The target is cellular retinoic acid-binding protein 1 from scallops (Pectinidae).

Target sequence: MALDQIKDSLVGKWKMDRSENFEEFLKEVGVNMVLRKLAPLAKPTMNISIEGETIKIITDIAVRREEDFFKLDEVFEKEREGEMFRGCATWEDGKLKITGTPLNSKSKMKAPTIYRERVGDEMLLTMCVSDVVCKRYFKRLE

Starting antibody Fv, with heavy (HC) and light (LC) chains each numbered sequentially: VH: QVQLVQSGAEVKKPGASVKVSCKAFGYNFTNTTMHWVRQAPGQGLEWVGWIVPIFGKTNYAQKFQGRVTMTRDTSISTAYMELSRLRSDDTAVYYCARLAPSGDSFDIWGQGTMVTVSS VL: DIQMTQSPSSVSASVGDRVTIACRASESIDGNLNWYQQRPGKAPQLLIYAADELHSGVPSRFSGSGSGTDFTLTINSLQPEDFATYYCQQSTFKSTTFGGGTKLEIK

Predicted structure:
């Protein structure tokens, strides 16, 4: 069952250890120059849990907390940067895949495809936008 | 609606300090950078510095180094600029302006705060 | 720091005229140049970003062009509300620099 596989592989508390291509990813999604120079220095924490059928991902970056709540295979809506996005999460080949599209058809904001998977003792977050692939590696907190 | 609302006009004597506030509405305050820009009467725009609310990191124009302090309170979405050891040539309207969430332009400005320094 | 030189410092023009304002950077800034309009007693407002992109709600009579060091703002068929002061601006990670401004006055 998908939820049991997610519980076994991804549920827990995680801290970002290292990244590949993060500044290039930030540039591709349009993050301003000041933020994309400073953001790579942060080491966010990510708490993944499941309540019933709802997957909860809570990400803490410095003073900022982001909360993502969703069910597999169900459309959900989330606001980013003043725009609404329609998202969907699926469990495929050991990866939690999240896609999204802006609700406003005139929006120029790019929504990356996000994958989360277990690789050995680490969780790998892969973010794809256009031709840019960013990888962020998280280690389990004790 | 996205907007920046600044504190009211201030009249100060030389040698004093002033602290101007800038409260953000309608967007996530920690998503971008806040800049401060001033304009003396009849003059052009002069950059004072920036603060990055998520990290609290600051960067000041060389002219203001040692006299300006920028802070923020993320719980109330407010940025502050404090200028010390005021002199008459600090008389200006002080604006806060955000960088657009994407890109490198100032898409939203506060209404400005007049600071008058006179003996 | 990168210096921004605007010319002219002022322009007198009539409604319906075409006006061009120049901005020159002391070194290449590629296309990272923004234009602002400031009406008397008001805060500046973004007009054009990335040299040639119109900000939301800006009339099509405004256009920007240029790259490298030389940039222009053009107003086609000047309207009464366009009499204001115009500033160019660039930013790096370390600093932001504005041009000296161009005051557009009614003839």
């Amino acid at each position: 069952m998908a939820l049991d596989q997610i519980k076994d592989s991804l549920v827990g508390k995680w801290k970002m250890d290292r990244s590949e291509n993060f500044e290039e990813f930030l540039k591709e999604v349009g993050v301003n120059m000041v933020l994309r120079k400073l953001a790579p220095l942060a080491k966010p924490t990510m708490n993944i849990s499941i309540e019933g059928e709802t997957i909860k991902i809570i990400t803490d970056i410095a003073v900022r907390r982001e909360e993502d709540f969703f069910k597999l295979d169900e459309v959900f809506e989330k606001e980013r940067e003043g725009e609404m996005f329609r998202g969907c999460a699926t469990w495929e080949d050991g990866k939690l895949k999240i896609t999204g599209t802006p609700l406003n058809s005139k929006s120029k904001m790019k929504a990356p495809t996000i994958y989360r998977e277990r690789v050995g003792d680490e969780m790998l977050l892969t973010m794809c936008v256009s031709d840019v692939v960013c990888k962020r590696y998280f280690k389990r907190l004790e | 609606q996205v907007q920046l609302v600044q504190s009211g006009a201030e009249v100060k004597k030389p040698g004093a300090s002033v602290k101007v506030s800038c409260k953000a509405f309608g967007y996530n305050f920690t998503n971008t950078t806040m800049h401060w820009v001033r304009q003396a009467p009849g003059q052009g725009l002069e950059w004072v510095g920036w603060i990055v609310p998520i990290f609290g990191k600051t960067n000041y124009a060389q002219k203001f180094q040692g006299r300006v302090t920028m802070t923020r309170d993320t719980s109330i979405s407010t940025a502050y600029m404090e200028l010390s050891r005021l002199r008459s040539d600090d008389t200006a309207v002080y604006y806060c302006a955000r960088l657009a969430p994407s890109g490198d332009s100032f898409d939203i400005w506060g209404q400005g705060t007049m600071v008058t320094v006179s003996s | 720091d990168i210096q921004m030189t605007q010319s002219p410092s002022s322009v007198s023009a009539s409604v319906g005229d075409r006006v061009t304002i120049a901005c020159r950077a002391s070194e290449s800034i590629d296309g990272n140049l923004n234009w602002y309009q400031q009406r008397p007693g008001k805060a500046p407002q973004l007009l054009i970003y990335a040299a040639d992109e119109l900000h939301s709600g800006v009339p099509s009579r405004f256009s920007g062009s240029g790259s490298g060091t030389d940039f222009t703002l053009t107003i086609n068929s000047l309207q009464p509300e366009d009499f204001a002061t115009y500033y160019c601006q660039q930013s790096t990670f370390k600093s932001t620099t504005f041009g000296g401004g161009t005051k557009l006055e009614i003839k």

All structures and binding effects described here were predicted by computation, and none was measured experimentally.

## Candidate 1: CDR-H1

With HC T30Q, N31Y and T32S, the modelled interaction became much weaker. In the starting design, HC Asn31 hydrogen-bonded to target Arg64 and Glu81, HC Thr32 bonded to target Asn32, and HC Thr30 made only glancing contact. The candidate could not be placed reliably on the target, so disruption of those bonds is only a possible explanation. The starting design remained the current lead.

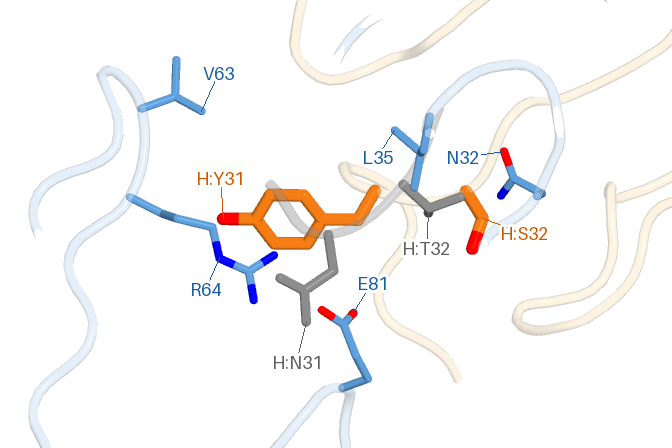
HC N31Y and T32S near target Asn32, Arg64 and Glu81, with old side chains gray, new ones orange and target residues blue. The close-ups each come from a single predicted structure, whose polar contacts are dashed; the text goes by what most predictions agree on, which may be fewer bonds.

## Candidate 2: CDR-H1 and CDR-H3

HC T30I, N31H and D104V ranked far lower than the current lead. Besides changing HC Asn31, this candidate removed HC Asp104, which had hydrogen-bonded to the backbone of target Met33. A valine side chain cannot make that bond, although no dependable structure emerged to show the consequences.

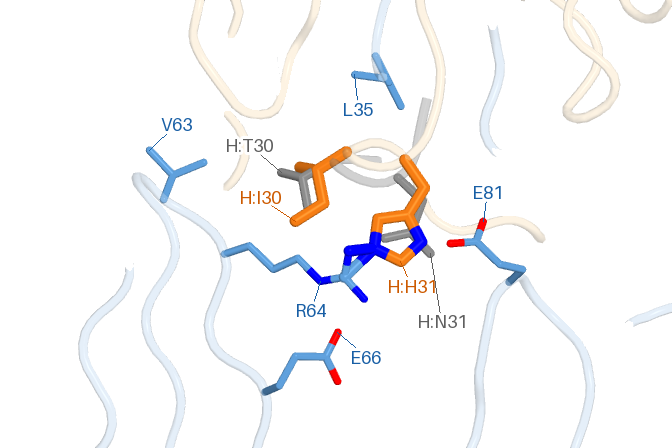
HC N31H and T30I near target Val63, Arg64 and Glu81.

## Candidate 3: CDR-H1 and CDR-H2

The combination of HC N31S, V52L and F55W was predicted to destabilize the complex greatly. HC Ser31 lost the bonds to target Arg64 and Glu81, and HC Leu52 met target Leu35 instead of Leu38. HC Phe55 had covered target Leu38, Ala39, Ala42 and Ala62, whereas tryptophan lay against Leu38 and Val63. Contacts shifted elsewhere too, suggesting that the binder had settled differently.

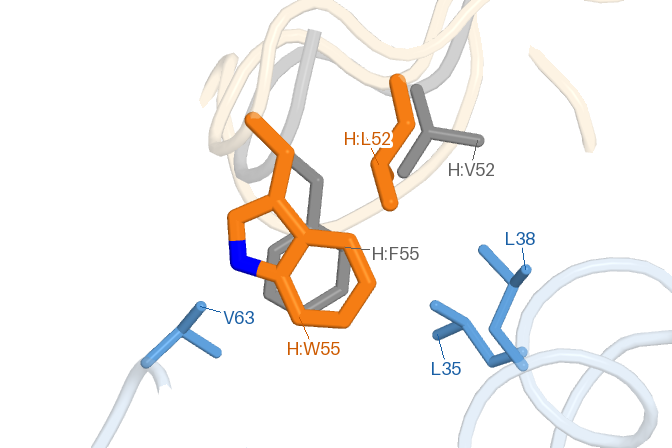
HC F55W and V52L with target Leu35, Leu38 and Val63, the old binder superimposed on the new pose.

## Candidate 4: Across the HC loops

After HC T33P, I54V and P101S, the modelled interface deteriorated sharply. HC Ile54 had rested on target Ile61 and Arg64, while the shorter valine met Val63 instead. HC Pro33 still touched target Val34, and HC Ser101 stayed peripheral. Hydrogen bonds from CDR-H1 to target Arg64 and Asn32 disappeared, perhaps because proline constrained the loop.

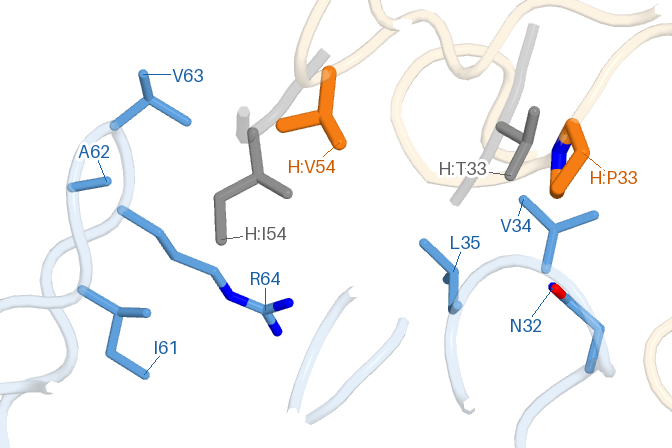
HC I54V and T33P near target Val34, Ile61, Val63 and Arg64.

## Candidate 5: The interface rim

HC T30N and P101S with LC T92L gave a candidate predicted to bind far more weakly. The original residues had only grazed the target, and the new binding geometry was uncertain, so the contacts do not explain this result.

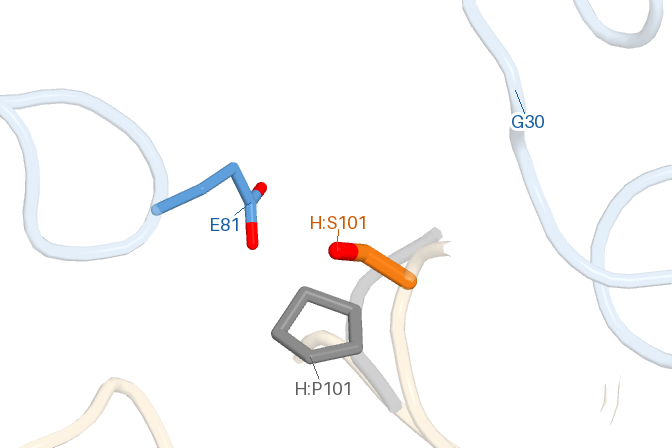
HC P101S, overlaid on the earlier pose, near target Gly30 and Glu81.

## Candidate 6: CDR-H2, CDR-H3 and CDR-L3

Combining HC W50V, I54M and P101R with LC T92L made the modelled interaction much weaker. HC Trp50 had covered target Val34 and Leu38, and HC Ile54 had touched target Ile61 and Arg64. Altered hydrophobic packing may have contributed, but without a trustworthy model of the complex the cause remained open.

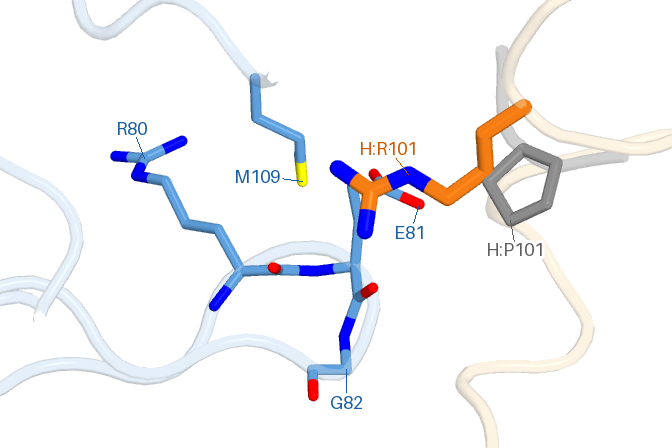
HC P101R, overlaid on the earlier pose, near target Arg80, Glu81 and Met109.

## Candidate 7: CDR-H3 and CDR-L3

HC P101V, S102Y and S105E with LC S91L were predicted to stabilize the complex. HC Val101 formed a backbone hydrogen bond with target Asn32 and leaned against Glu81; unlike proline, valine has a backbone NH to offer. Where HC Ser102 had touched only target Gly30, tyrosine also reached Val31, Glu81, Lys108 and Met109, and made a backbone hydrogen bond to Lys108.

HC Glu105 added a salt bridge to target Lys108, while LC Leu91 stayed marginal. The gain probably came from CDR-H3, though no replacement was tested alone. All four were carried forward in what became the current lead.

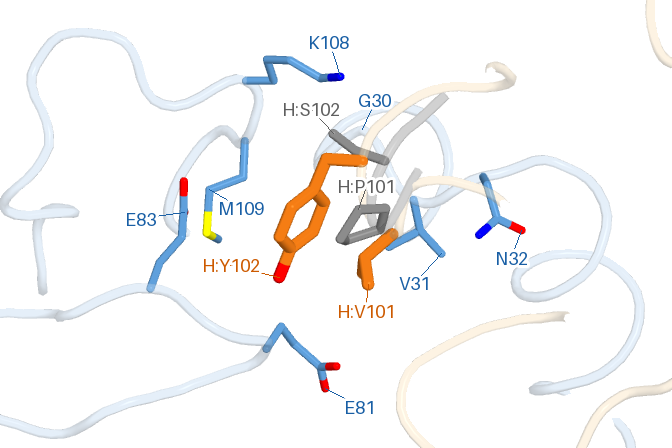
HC S102Y and P101V among target Gly30, Asn32, Glu81, Lys108 and Met109.

## Candidate 8: Along CDR-H3

With HC A100N, V101F, G103Q and D104L, the design ranked far lower than the current lead. The replaced residues had hydrogen-bonded to target Gly30, Asn32 and Met33, largely through backbone atoms. Such bonds need a close approach that bulkier side chains may have prevented, but no reliable pose was available to confirm this.

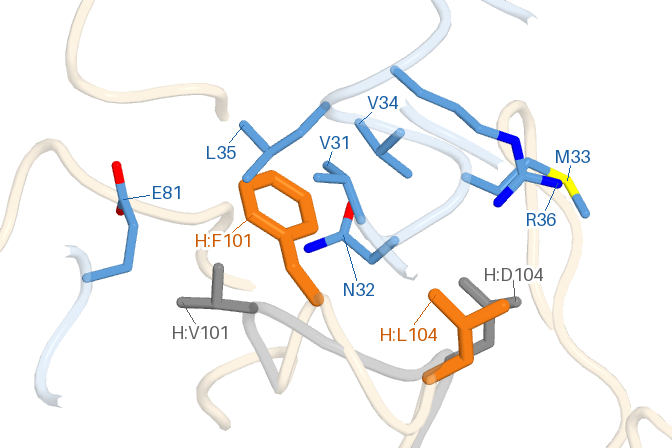
HC V101F and D104L, overlaid on the earlier pose, near target Asn32, Met33, Arg36 and Glu81.

## Candidate 9: Hydrophobic side chains

HC V52F and Y102L with LC T92M left predicted binding about unchanged. HC Leu102 kept target Gly30, Val31 and Met109 but gave up Glu81 and Lys108. HC Phe52 added target Leu35, while nearby HC Phe55 lost target Leu38 and Ala39. Gains and losses may have cancelled, and the current lead was kept.

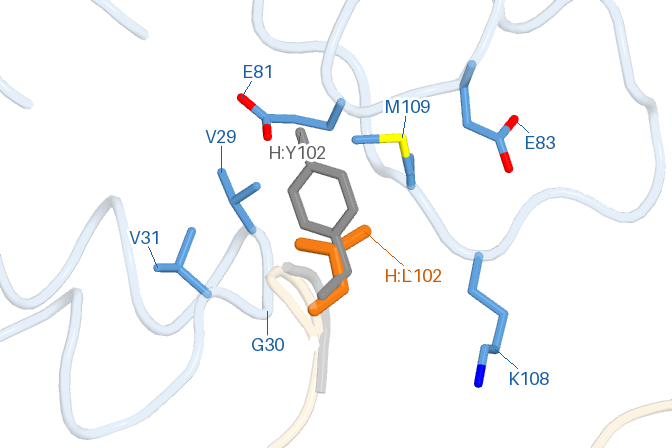
HC Y102L with target Gly30, Val31, Glu81, Lys108 and Met109.

## Candidate 10: Near target Glu81 and Lys108

The candidate bearing HC N31R and Y102M with LC Y49Q was predicted to bind more weakly. HC Arg31 formed salt bridges with target Glu66 and Glu81, but brought its positive charge close to Arg64. Target Lys108 lost its contacts with HC position 102 and LC position 49, along with its salt bridge to HC Glu105. The new ion pairs apparently could not offset these costs.

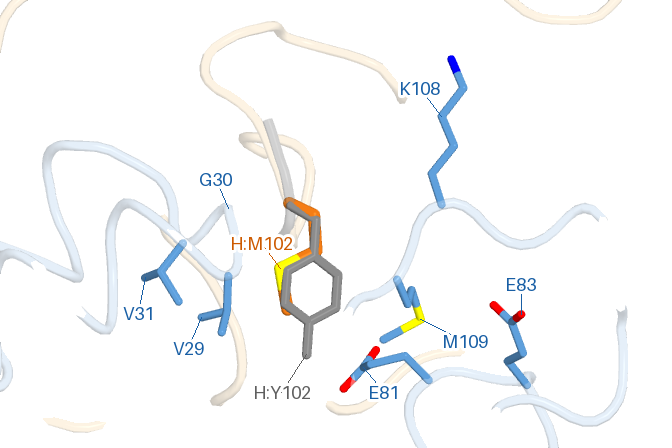
HC Y102M beside target Gly30, Glu81, Lys108 and Met109.

## Candidate 11: Conservative replacements

On introducing HC T32V, V52M and I54L with LC Y49F, the modelled interface deteriorated. HC Val32, lacking a hydroxyl, no longer bonded to target Asn32, and HC Leu54 traded target Arg64 for Ala62. HC Met52 and LC Phe49 kept their predecessors' partners. The lost contacts may have mattered, but no single replacement could be blamed.

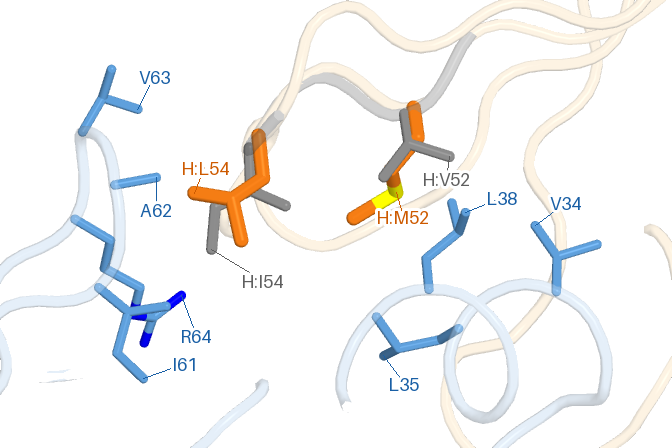
HC I54L and V52M near target Leu38, Ile61, Ala62 and Arg64.

## Candidate 12: Around target Leu38

HC W50G, V52N and K57W with LC F93Y ranked about level with the current lead and were not retained. Glycine removed the HC Trp50 ring from target Val34 and Leu38, and LC Tyr93 also let go of both. However, HC Trp57 covered target Leu38 and Leu41, and HC Thr30 gained a hydrogen bond to target Arg64, which plausibly compensated.

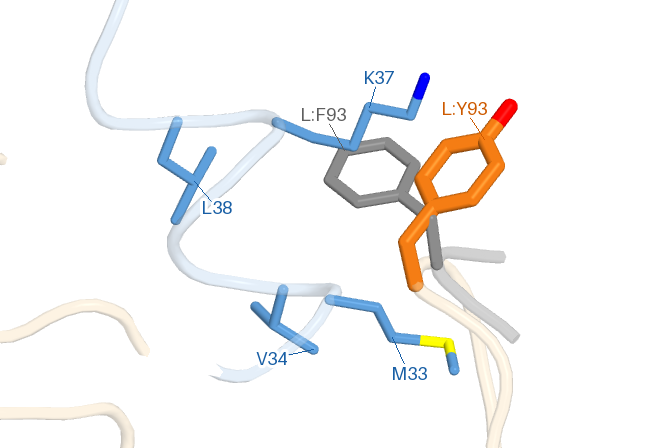
LC F93Y beside target Met33, Val34, Lys37 and Leu38.

## Candidate 13: Changes in charge

The modelled interaction was about as strong after HC K57E with LC N32H and Y49R.

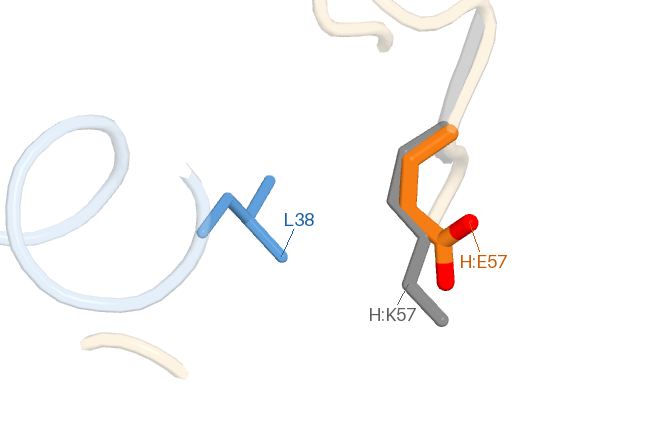
HC K57E beside target Leu38.

## Candidate 14: Aromatic rings in CDR-H3

HC V101W, Y102W and G103H were predicted to destabilize the complex severely. The tryptophans reached additional target residues, including Leu35 and Val29, but HC His103 lost glycine's backbone bond with target Gly30. Target Lys108 parted from HC Glu105 and LC Tyr49, pairing with LC Glu53 instead. The added bulk probably disturbed the loop's fit.

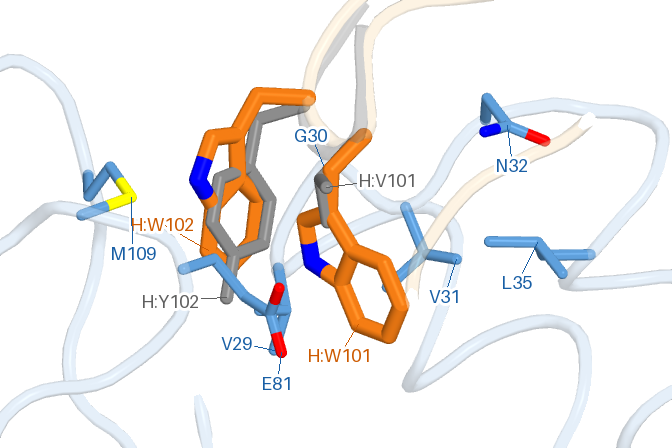
HC Y102W and V101W among target Val29, Gly30, Leu35, Glu81 and Met109.

## Candidate 15: Small nonpolar side chains

With HC T30V, T33V and V52A, the modelled interface improved. Valine resembles threonine with a methyl in place of the hydroxyl, which likely suited the nonpolar surroundings. HC Val30 settled against target Val63 and Arg64, which threonine had only skimmed, and HC Val33 reached target Leu35 as well as Val34. HC Ala52 largely withdrew from target Leu38.

Elsewhere, HC Asp104 gained a salt bridge to target Arg36, while HC Thr32 lost its bond to target Asn32, suggesting that this bond was dispensable. The three replacements were kept together, their individual contributions unresolved.

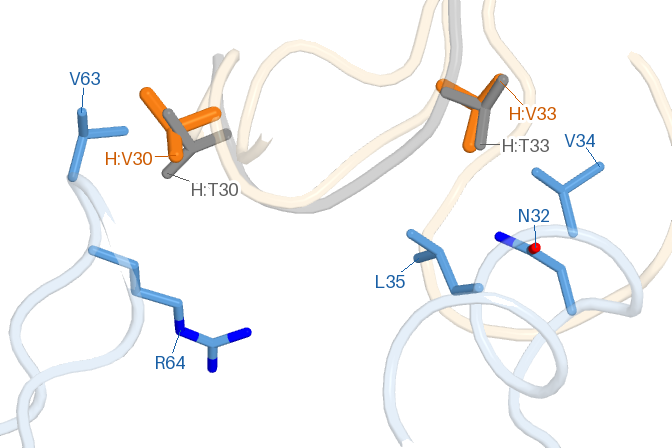
HC T33V and T30V near target Val34, Leu35, Val63 and Arg64.

## The final design and what the predictions favor

Candidate 15 was the best overall and ranked far higher than the starting design. It carried HC T30V, T33V, V52A, P101V, S102Y and S105E, plus LC S91L.

Final sequence: VH: QVQLVQSGAEVKKPGASVKVSCKAFGYNFVNTVMHWVRQAPGQGLEWVGWIAPIFGKTNYAQKFQGRVTMTRDTSISTAYMELSRLRSDDTAVYYCARLAVYGDEFDIWGQGTMVTVSS VL: DIQMTQSPSSVSASVGDRVTIACRASESIDGNLNWYQQRPGKAPQLLIYAADELHSGVPSRFSGSGSGTDFTLTINSLQPEDFATYYCQQLTFKSTTFGGGTKLEIK

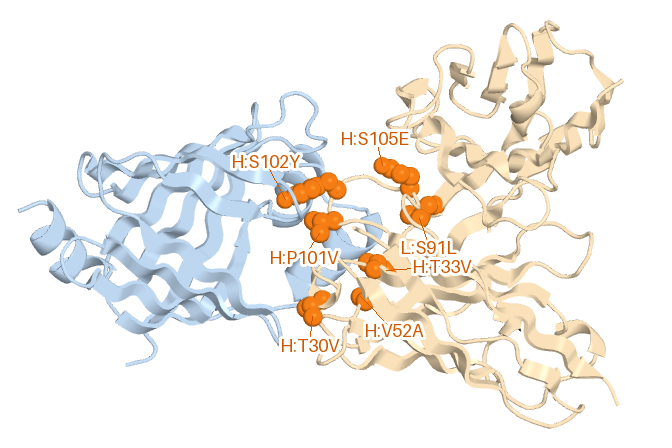
The whole final complex, with the target pale blue, the binder pale orange and side chains that differ from the start as orange spheres.

The predictions favor nonpolar cover for target Val34, Leu35 and Leu38 on the helix and for target Ile61 to Val63 nearby. HC Val30, Val33, Trp50, Ile54 and Phe55 supplied it, together with LC Phe93. HC positions 50, 52 and 57 allowed considerable variation in some combinations.

They also favor a CDR-H3 whose backbone can bond to target Gly30 and Asn32, with valine at HC 101, tyrosine or possibly leucine at HC 102, and glycine at HC 103. Acidic side chains at HC 104 and 105 complement target Arg36 and Lys108, while neutral, polar HC Asn31 bridges target Arg64 and Glu81.

The predictions argue against crowding CDR-H3 with several bulky residues, and against replacing HC Asn31, Ile54, Gly103 or Asp104. Every candidate that changed one of these ranked lower, though always alongside other replacements.